The target is a protein annotated as angiotensin-converting enzyme 2 from Pentapetalae, possibly a single domain of it.

Target sequence: MSDSSSQYIHMVQHLIEECIIFNMSQEECMNALSKHANIQPIITSTVWKELEKENKEFFEAYNKKRV

Starting antibody Fv, numbered sequentially along each chain: VH: QVQLKESGPGLVAPSQSLSITCTVSGFPVSDYSVNWVRQPPGKGLEWLGMIEADGSTYYNSALKSRLSISKDNSKSQVFLKMNSLHTDDTARYYCARSKLFRITYWGQGTTLTVSS VL: DIQMTQSPASLSASVGETVTITCRASGNINDNLAWYQQKQGKSPQLLVYYADFLADGVPSRFSGSGSGTQYSLKINSLQPEDFGSYYCQHYDGGSWTFGGGTKLEIK

Here is the predicted structure of the unmutated complex.
């Protein structure tokens, strides 16, 4: 994986974390990043799922509270 | 077992620079964020900045011009540098591990005194 | 940057009492707030994250609440080990901010 690909994934993760700070769902985040940052939703969903895997307790709380 | 330990100079003169090392064990610094937090004597906590697992750095905006955080993954060490020290920089300095917005493990801290 | 105003700065209470500590943010922080406890001479420890979820091992007599710009930590039935300092902390992607702290002392 090149430095460019790693930098791209890091950027996507940072944007996802910003979406989380604004209490967005995974779907809302996928839509926002597609519309405003031209990021393919499949990339966003993949990075989101990795974040969930690494942070299970936080995402259980986040998903429970988010309506 | 997760542990973090700060090591620094203890006493530094004004206008000089500070270097503090955080040595960690029980986790790879390539997988977690490490934060720097200070606490002046008898006062509250102040976040200084962090370095993320991938090496990205973030700083307290009020102190950003004087701060530098870096790390060495192979040595399990995180470094804080602060330039242009004042007596107001006298504090206990902590390194602390975070994972997605939560600081869950803290070092015991090391005291820095900035004095003529 | 969001500023956090924590009150009271100090509080005296007896074992068995219930106390409440408050943090007010300068803007909506979307429940992106944690609470930390620091016993005298010790490092801080996480109590509450995402406004009202208890960290592992934290007694149920602690509870967080609030939304928007105003948040609280409640400690029911104070125990001797609860005396110390408490800090709220707001987080966003690149800027983390502690409140000024509340020192909880035995009466």

All structures and effects on binding described here were computed, and none was measured.

## Step 1: VH 99 and VL 31, 50, 93

The first substitutions were VH p.Lys99Asn and VL p.Asp31Glu/p.Tyr50Asp/p.Gly93Leu. VH Lys99 lay against target Glu54 (residues without a VH or VL label are the target's). VL Asp31 formed a salt bridge with Lys65, and VL Gly93 grazed Ile21. VL Tyr50 contacted Tyr62 and Lys65, hydrogen-bonding to Asn23 and, through backbone, to Lys65.

The result was a large predicted loss, with no reliable pose. A small carboxylate may have been a poor replacement for the well-connected tyrosine.

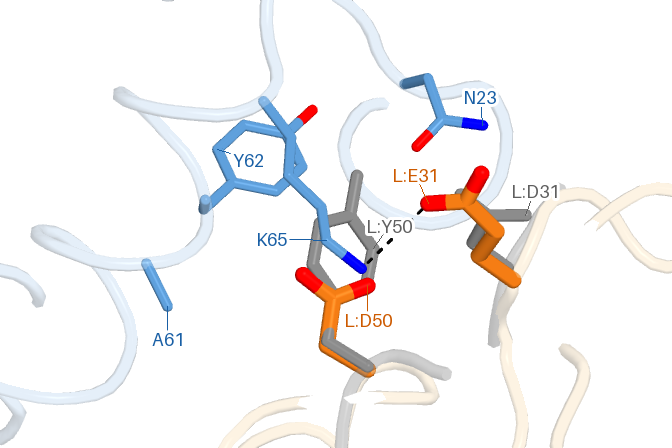
VL p.Tyr50Asp/p.Asp31Glu near Asn23, Tyr62 and Lys65, with old side chains gray, new ones orange and target residues blue. The close-ups each come from a single predicted structure, whose polar contacts are dashed; the description keeps to bonds found in a majority of the models.

## Step 2: VH 54, 101 and VL 53

Again from the starting design came VH p.Asp54Ser/p.Phe101Leu and VL p.Phe53Ile. VH Asp54 rested on His10, VH Phe101 on Glu17, Ile20, Ile21 and Phe58, and VL Phe53 on Ala61, Lys64 and Lys65.

The set was predicted to boost binding and became the running best. VH Leu101 kept Ile21 and Phe58, VL Ile53 met Glu57, Phe58 and Ala61, and VH Ser54 brushed Gln7. VH Asp31 gained a hydrogen bond to His10, and VH Glu52 no longer crowded the like-charged Glu17. Smaller hydrophobic side chains perhaps let the loops settle better against the helices.

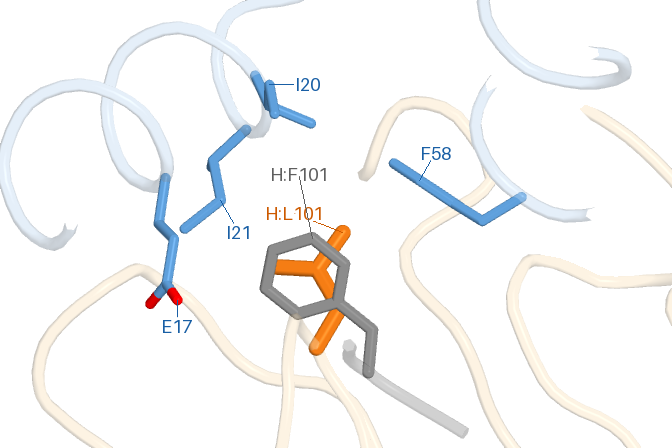
VH p.Phe101Leu beside Glu17, Ile20, Ile21 and Phe58.

## Step 3: VH 102 and VL 49, 91

VH p.Arg102Leu was paired with VL p.Tyr49Phe/p.Tyr91Lys. VH Arg102 hydrogen-bonded to Asn55, while framework VL Tyr49 touched Phe58 and VL Tyr91 touched Ile21.

This was computed to be unfavorable. VL Phe49 kept Phe58 and VL Lys91 paired with Glu18, but VH Leu102 found no stable partner, and VH Leu101 and VL Ile53 left Phe58. The new salt bridge apparently could not repay the lost hydrogen bond and packing.

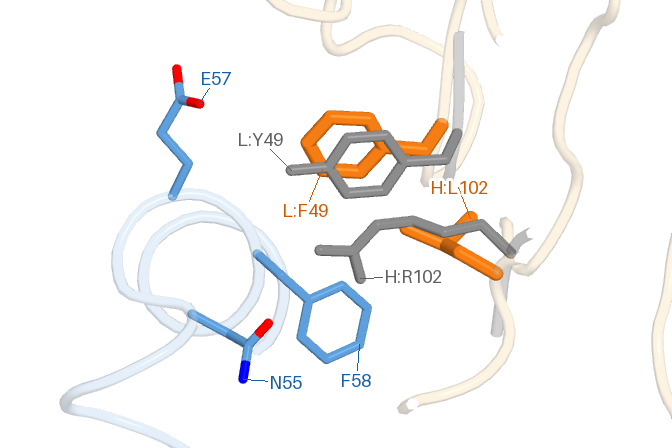
VL p.Tyr49Phe and VH p.Arg102Leu with Asn55, Glu57 and Phe58.

## Step 4: VH 54 and VL 31, 50

Next were VH p.Ser54Asp and VL p.Asp31Trp/p.Tyr50Trp. VH Ser54 skimmed Gln7, VL Asp31 paired with Lys65, and VL Tyr50 now spanned Phe58, Ala61, Tyr62 and Lys65.

A predicted loss followed. VL Trp31 leaned on Lys65, and VH Asp54 grazed His14. VL Trp50 kept Phe58, Tyr62 and the backbone hydrogen bond but gave up packing against Ala61 and Lys65, suggesting that the larger ring fitted less well.

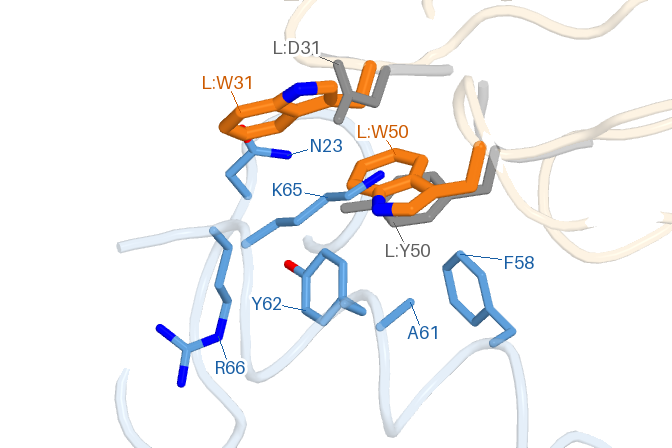
VL p.Tyr50Trp/p.Asp31Trp near Phe58, Ala61, Tyr62 and Lys65.

## Step 5: VL 32, 49, 50

VL p.Asn32Met/p.Tyr49Arg/p.Tyr50Trp replaced a light contact with Ile21 and both tyrosines lying against Phe58.

The trio was predicted to diminish binding sharply, and no trustworthy pose emerged. Since VL Trp50 had still docked in step 4, suspicion fell on its companions, perhaps the charge introduced beside Phe58.

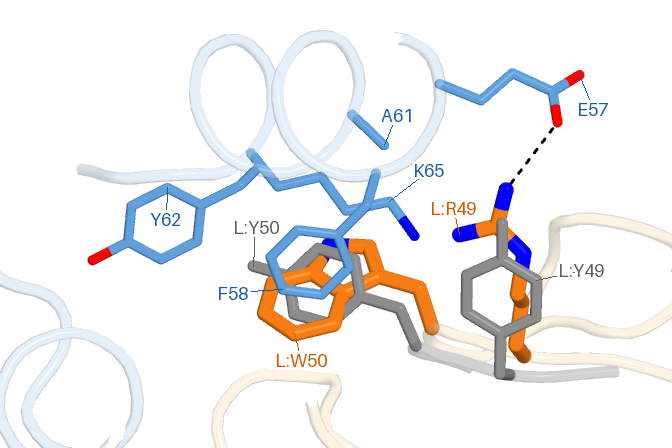
VL p.Tyr50Trp/p.Tyr49Arg with Glu57, Phe58, Tyr62 and Lys65.

## Step 6: VH 103 and VL 31, 94

In VH p.Ile103Leu with VL p.Asp31Asn/p.Gly94Asn, only VL Asp31 had a steady contact to begin with, its salt bridge to Lys65.

The step brought a predicted gain, and all three substitutions entered the running best. VL Asn31 only brushed Lys65, VL Asn94 grazed Glu18, VH Leu103 made no stable contact, and VL Tyr49 loosened from Phe58. These contacts did not explain the gain, though the salt bridge was evidently dispensable.

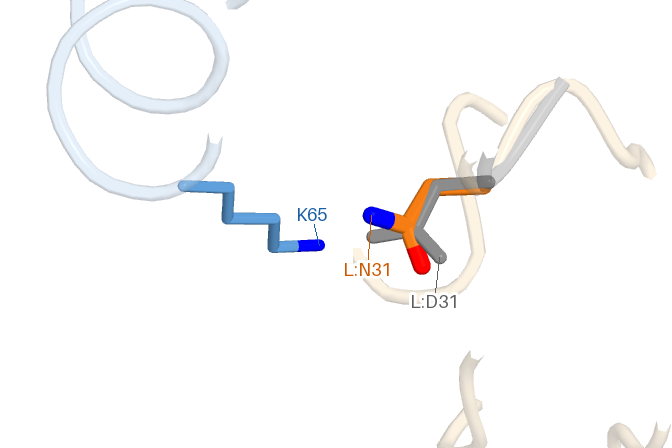
VL p.Asp31Asn beside Lys65.

## Step 7: VH 102 and VL 30, 50

VH p.Arg102Leu returned with VL p.Asn30Thr/p.Tyr50Ile. VH Arg102 bonded to Asn55, VL Asn30 to the Ile21 backbone, and VL Tyr50 covered the patch from Phe58 to Lys65.

The combination was computed to be strongly unfavorable. VH Leu102 reached Phe58, VL Thr30 skimmed Ile21 and Asn23, and VL Ile50 kept Phe58, Tyr62 and Lys65. The hydrogen bonds at all three positions vanished, and added nonpolar contact probably could not replace them.

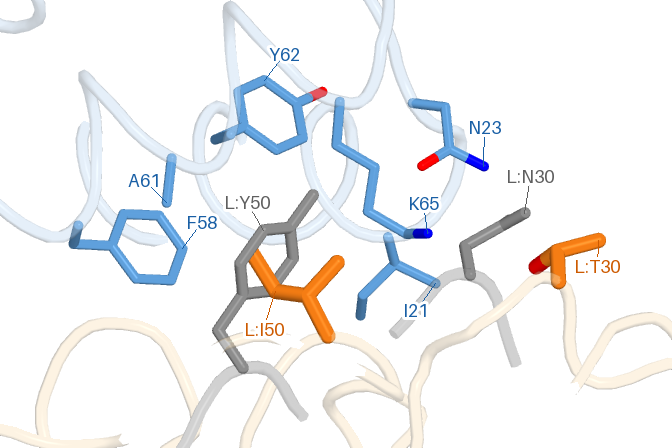
VL p.Tyr50Ile/p.Asn30Thr with Ile21, Asn23, Phe58 and Lys65.

## Step 8: VH 100 and VL 49, 50

VH p.Leu100Ile came with VL p.Tyr49Phe/p.Tyr50Leu. VH Leu100, in CDR-H3, nestled among Glu17, Asn55, Phe58 and Phe59. VL Tyr49 brushed Glu57 and Phe58, next to VL Tyr50 on its patch.

Though conservative, the substitutions were predicted to diminish binding. VH Ile100 traded Glu17 for Leu51, VL Phe49 drew closer to Glu57 and Phe58, and VL Leu50 lost Lys65. The hydrogen bonds of VH Arg102 and VL Asn30 also disappeared, so altered shapes may have disturbed polar contacts elsewhere.

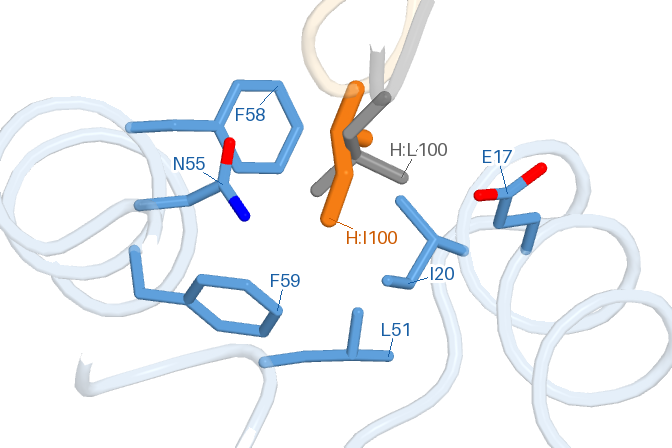
VH p.Leu100Ile among Glu17, Leu51, Asn55, Phe58 and Phe59.

## Step 9: VH 31 and VL 50, 92, 93

This step combined VH p.Asp31Val and VL p.Tyr50Glu/p.Asp92Asn/p.Gly93Asp. VH Asp31 bonded to His10, and VL Tyr50 lay between Phe58 and Lys65. VL Asp92 and VL Gly93 grazed Ile21, the glycine also His14 and Glu18.

The predicted loss was large, and the antibody shifted. VL Glu50 formed a salt bridge with Lys65 but lost Tyr62, while VH Val31 met His10 and His14. VH Glu52 left His14 for the vicinity of Glu18, where repulsion likely added to the cost of broken histidine hydrogen bonds.

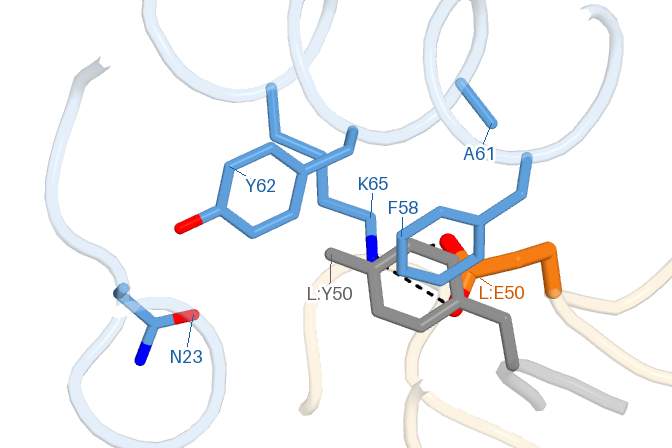
VL p.Tyr50Glu near Phe58, Ala61, Tyr62 and Lys65.

## Step 10: VH 52, 54 and VL 53, 93

Here the substitutions were VH p.Glu52Leu/p.Ser54Leu and VL p.Ile53Val/p.Gly93Ser. VH Glu52 hydrogen-bonded to His14, and VH Ser54 skimmed Gln7, His10 and Met11. VL Ile53 sat against Glu57, Phe58 and Ala61, and VL Gly93 near Glu18.

They were computed to be highly unfavorable. In a displaced pose, VH Leu52 met Glu18 and Ile21, VH Leu54 met His14 and Leu15, and VL Ser93 reached Phe22, while VL Val53 kept only faint contacts. The polar CDR-H2 residues had probably helped hold the antibody in register.

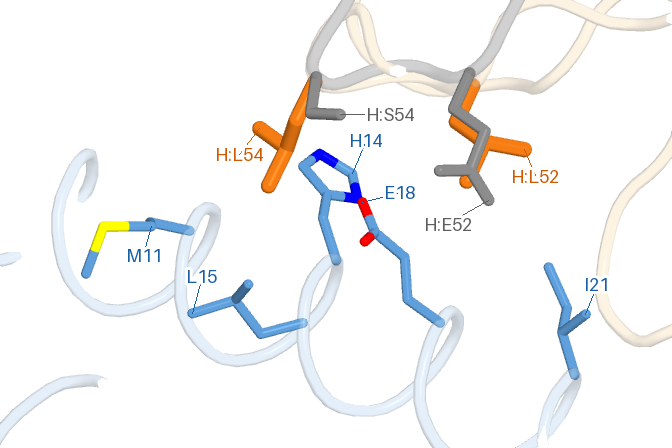
VH p.Ser54Leu/p.Glu52Leu with His14, Leu15, Glu18 and Ile21, the old binder superposed on the new pose.

## Step 11: VH 102 and VL 53, 94

VH p.Arg102Leu was tried with VL p.Ile53Leu/p.Asn94His. The old residues bonded to Asn55, covered Glu57, Phe58 and Ala61, and brushed Glu18, respectively.

A steep predicted loss resulted. VL Leu53 kept the same partners and VL His94 bonded to Glu18, but VH Leu102 had no steady contact. VH Leu100 lost Phe59 and VH Leu101 lost Phe58, hinting that the arginine had steadied CDR-H3.

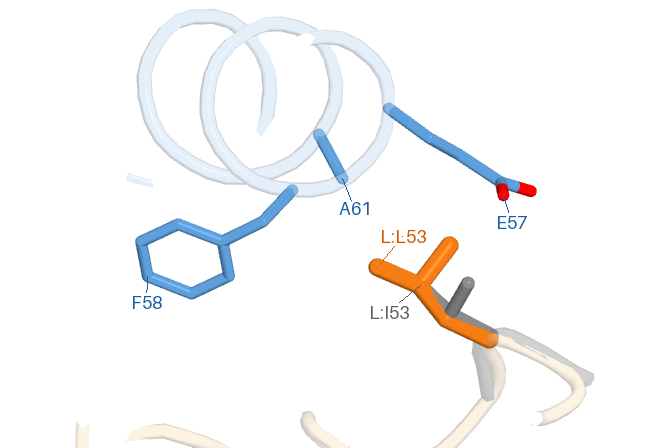
VL p.Ile53Leu against Glu57, Phe58 and Ala61.

## Step 12: VH 31, 100 and VL 49

VH p.Asp31Tyr/p.Leu100Asp and VL p.Tyr49Ile altered a hydrogen-bond partner of His10, the leucine against Phe58 and Phe59, and a slight contact with Glu57 and Phe58.

The set was predicted to diminish binding greatly, leaving no dependable pose. Burying a carboxylate between phenylalanines and Glu17 was the likeliest cause.

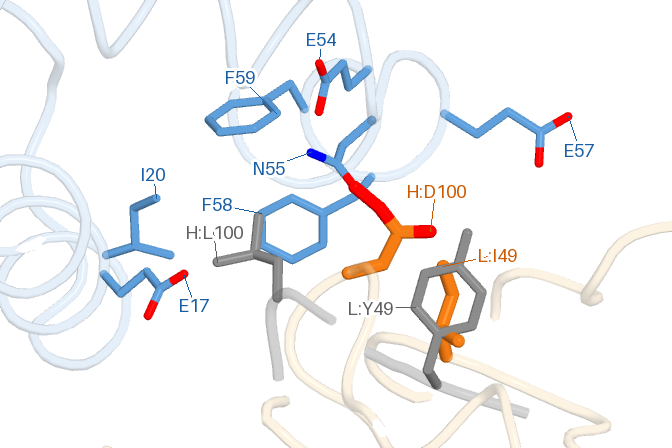
VH p.Leu100Asp and VL p.Tyr49Ile with Glu17, Glu57, Phe58 and Phe59.

## Step 13: VH 54, 100 and VL 93

Then came VH p.Ser54Asp/p.Leu100Val and VL p.Gly93Thr. VH Leu100 occupied its pocket, whereas VH Ser54 and VL Gly93 lightly touched the stretch from Gln7 to Ile21.

The outcome was a large predicted loss. VH Asp54 and VL Thr93 remained peripheral, and VH Val100 kept Glu17 and Phe58 but lost Asn55 and Phe59. Valine seemed too short to fill the pocket.

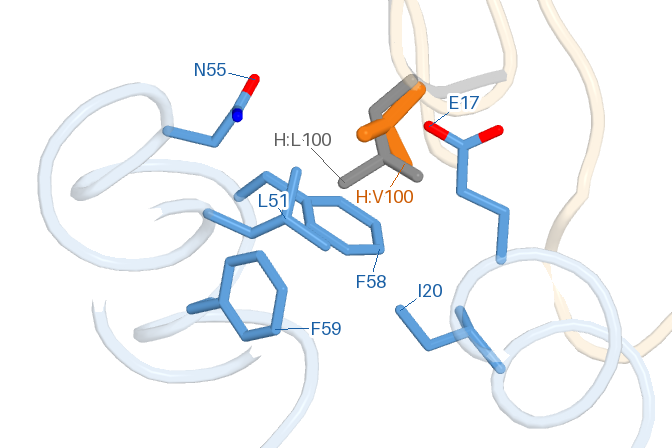
VH p.Leu100Val with Glu17, Asn55, Phe58 and Phe59.

## Step 14: VL 31, 50, 93

VL p.Asn31Tyr/p.Tyr50Arg/p.Gly93Phe changed a faint contact with Lys65, the tyrosine spanning Phe58 to Lys65, and the glycine near Glu18.

This was computed to be very unfavorable. VL Tyr31 met Lys65 and VL Phe93 met Glu18. VL Arg50 bonded to Asn23 but retained only Tyr62 from the old patch, and VH Leu101 lost Phe58. Extra bulk at the rim apparently did not make up for central packing.

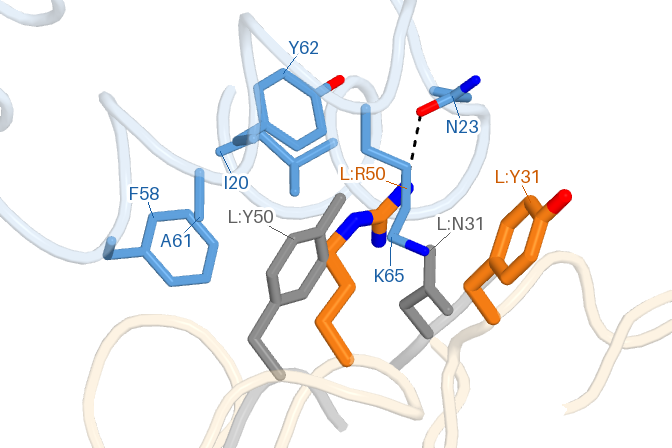
VL p.Tyr50Arg/p.Asn31Tyr near Asn23, Phe58, Tyr62 and Lys65.

## Step 15: VH 52, 101 and VL 53

VH p.Glu52Asp/p.Leu101Phe and VL p.Ile53Phe shortened the partner of His14 and restored both original phenylalanines. VH Leu101 had touched Ile21 and Phe58, and VL Ile53 had touched Glu57, Phe58 and Ala61.

The substitutions were predicted to diminish binding markedly. VH Asp52 lost the hydrogen bond, presumably for lack of reach. VH Phe101 regained Glu17 and Ile20, but VL Phe53 moved toward Lys65 and VL Tyr50 lost Phe58 and Ala61. As in step 2, the aliphatic pair seemed to fit better, though it was never tested alone.

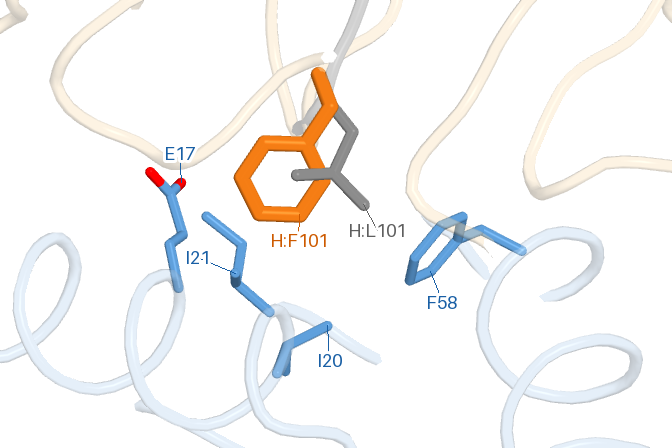
VH p.Leu101Phe among Glu17, Ile20, Ile21 and Phe58.

## Step 16: VH 30, 101 and VL 50, 52

VH p.Ser30Ala/p.Leu101Ile accompanied VL p.Tyr50Ala/p.Asp52Asn. VH Ser30 made a backbone hydrogen bond with His10, and VL Asp52 a salt bridge with Lys65. VH Leu101 and VL Tyr50 both rested on Phe58.

A severe predicted loss ensued, without a credible pose. Removing the tyrosine ring and the neighboring charge together may have undone the grip of CDR-L2.

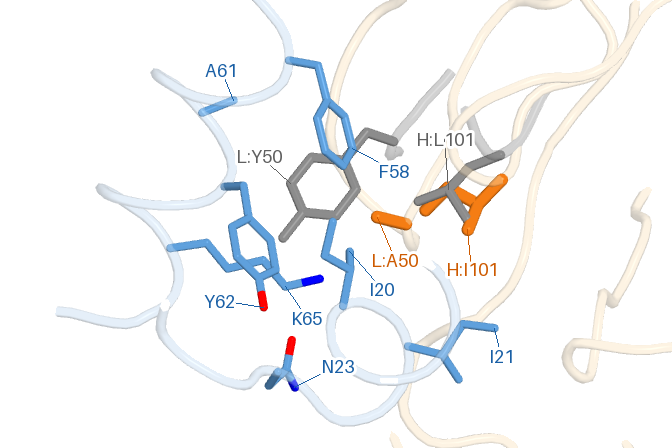
VL p.Tyr50Ala and VH p.Leu101Ile with Ile21, Phe58, Tyr62 and Lys65.

## Step 17: VH 99, 100 and VL 93

VH p.Lys99Gln/p.Leu100Phe was joined by VL p.Gly93Ser. VH Lys99 grazed Glu54 and Asn55, VH Leu100 sat in its pocket, and VL Gly93 skimmed His14, Glu18 and Ile21.

The step was computed to be unfavorable. VH Phe100 kept all the leucine's partners and added Ile20 and Leu51, VH Gln99 stayed peripheral, and VL Ser93 met Glu18. VL Asn30 lost its bond to Ile21, but otherwise the contacts offered little explanation.

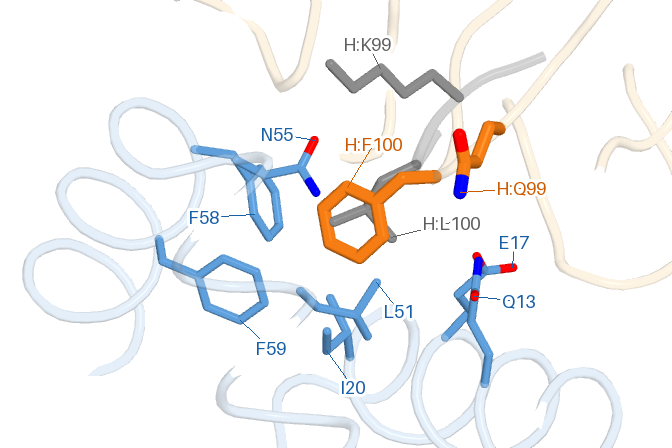
VH p.Leu100Phe/p.Lys99Gln with Glu17, Ile20, Leu51, Phe58 and Phe59.

## Step 18: VH 28, 104 and VL 51, 96

In VH p.Pro28Ser/p.Thr104Asp with VL p.Ala51Thr/p.Trp96Tyr, the old residues had no steady target contact, except for VL Ala51 brushing Lys65.

The set was predicted to boost binding and was kept. The new side chains added no direct contacts. Elsewhere, VL Asn30 settled against Asn23 and VL Gly93 gained a backbone hydrogen bond with His14, while VL Asn32 lost its bond to Ile21. The effect was probably indirect, through loop shape.

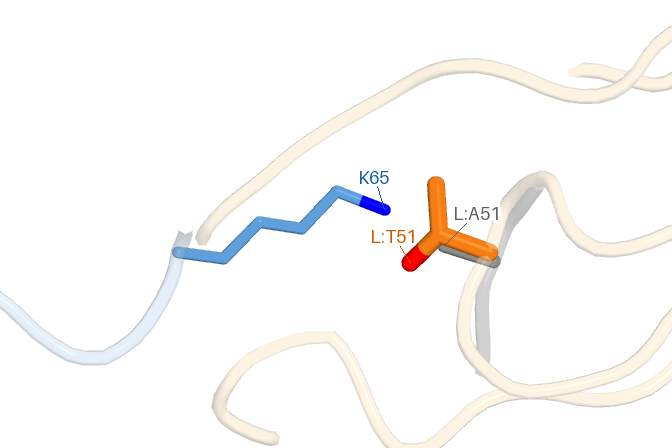
VL p.Ala51Thr beside Lys65.

## What the target asks of a binder

The best design combined steps 2, 6 and 18, with a confidently modelled interface and a large predicted gain over the start.

Final sequence: VH: QVQLKESGPGLVAPSQSLSITCTVSGFSVSDYSVNWVRQPPGKGLEWLGMIEASGSTYYNSALKSRLSISKDNSKSQVFLKMNSLHTDDTARYYCARSKLLRLDYWGQGTTLTVSS VL: DIQMTQSPASLSASVGETVTITCRASGNINNNLAWYQQKQGKSPQLLVYYTDILADGVPSRFSGSGSGTQYSLKINSLQPEDFGSYYCQHYDGNSYTFGGGTKLEIK

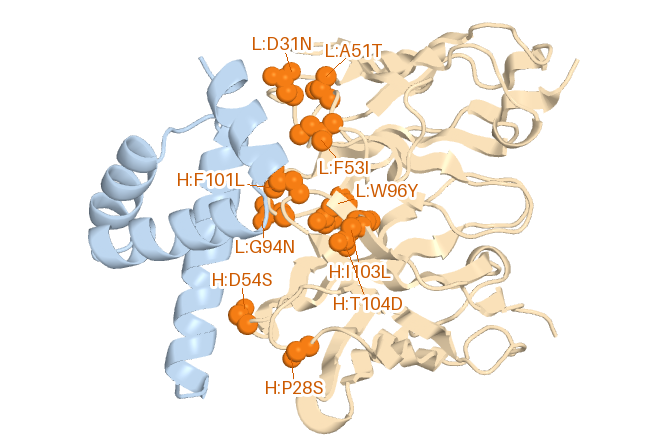
The final complex, with the target pale blue, the binder pale orange and side chains differing from the start as orange spheres.

Substitutions always came in groups, so preferences at single positions remained inferences. The predictions favored a hydrophobic center of moderate size: VH Leu100 against Asn55, Phe58 and Phe59, VH Leu101 against Ile21 and Phe58, VL Tyr91 on Ile21, and VL Ile53 on Glu57 and Ala61. VL 50 appeared to need tyrosine, spanning Phe58, Ala61, Tyr62 and Lys65.

Around that center, they favored polar side chains with the reach to bond: VH Glu52 and VH Tyr58 to His14, VH Arg102 to Asn55, VL Asn30 to the Ile21 backbone, and VL Asp52 to Lys65. VH Ser30 added a backbone bond with His10.

Every set that replaced VH Leu100, VH Arg102, VL Tyr50 or VL Gly93 gave a predicted loss. The predictions argued against placing charge in the hydrophobic center, trading hydrogen bonds for bulk, or sacrificing packing for a new salt bridge, and they left room for modest substitutions just outside the interface.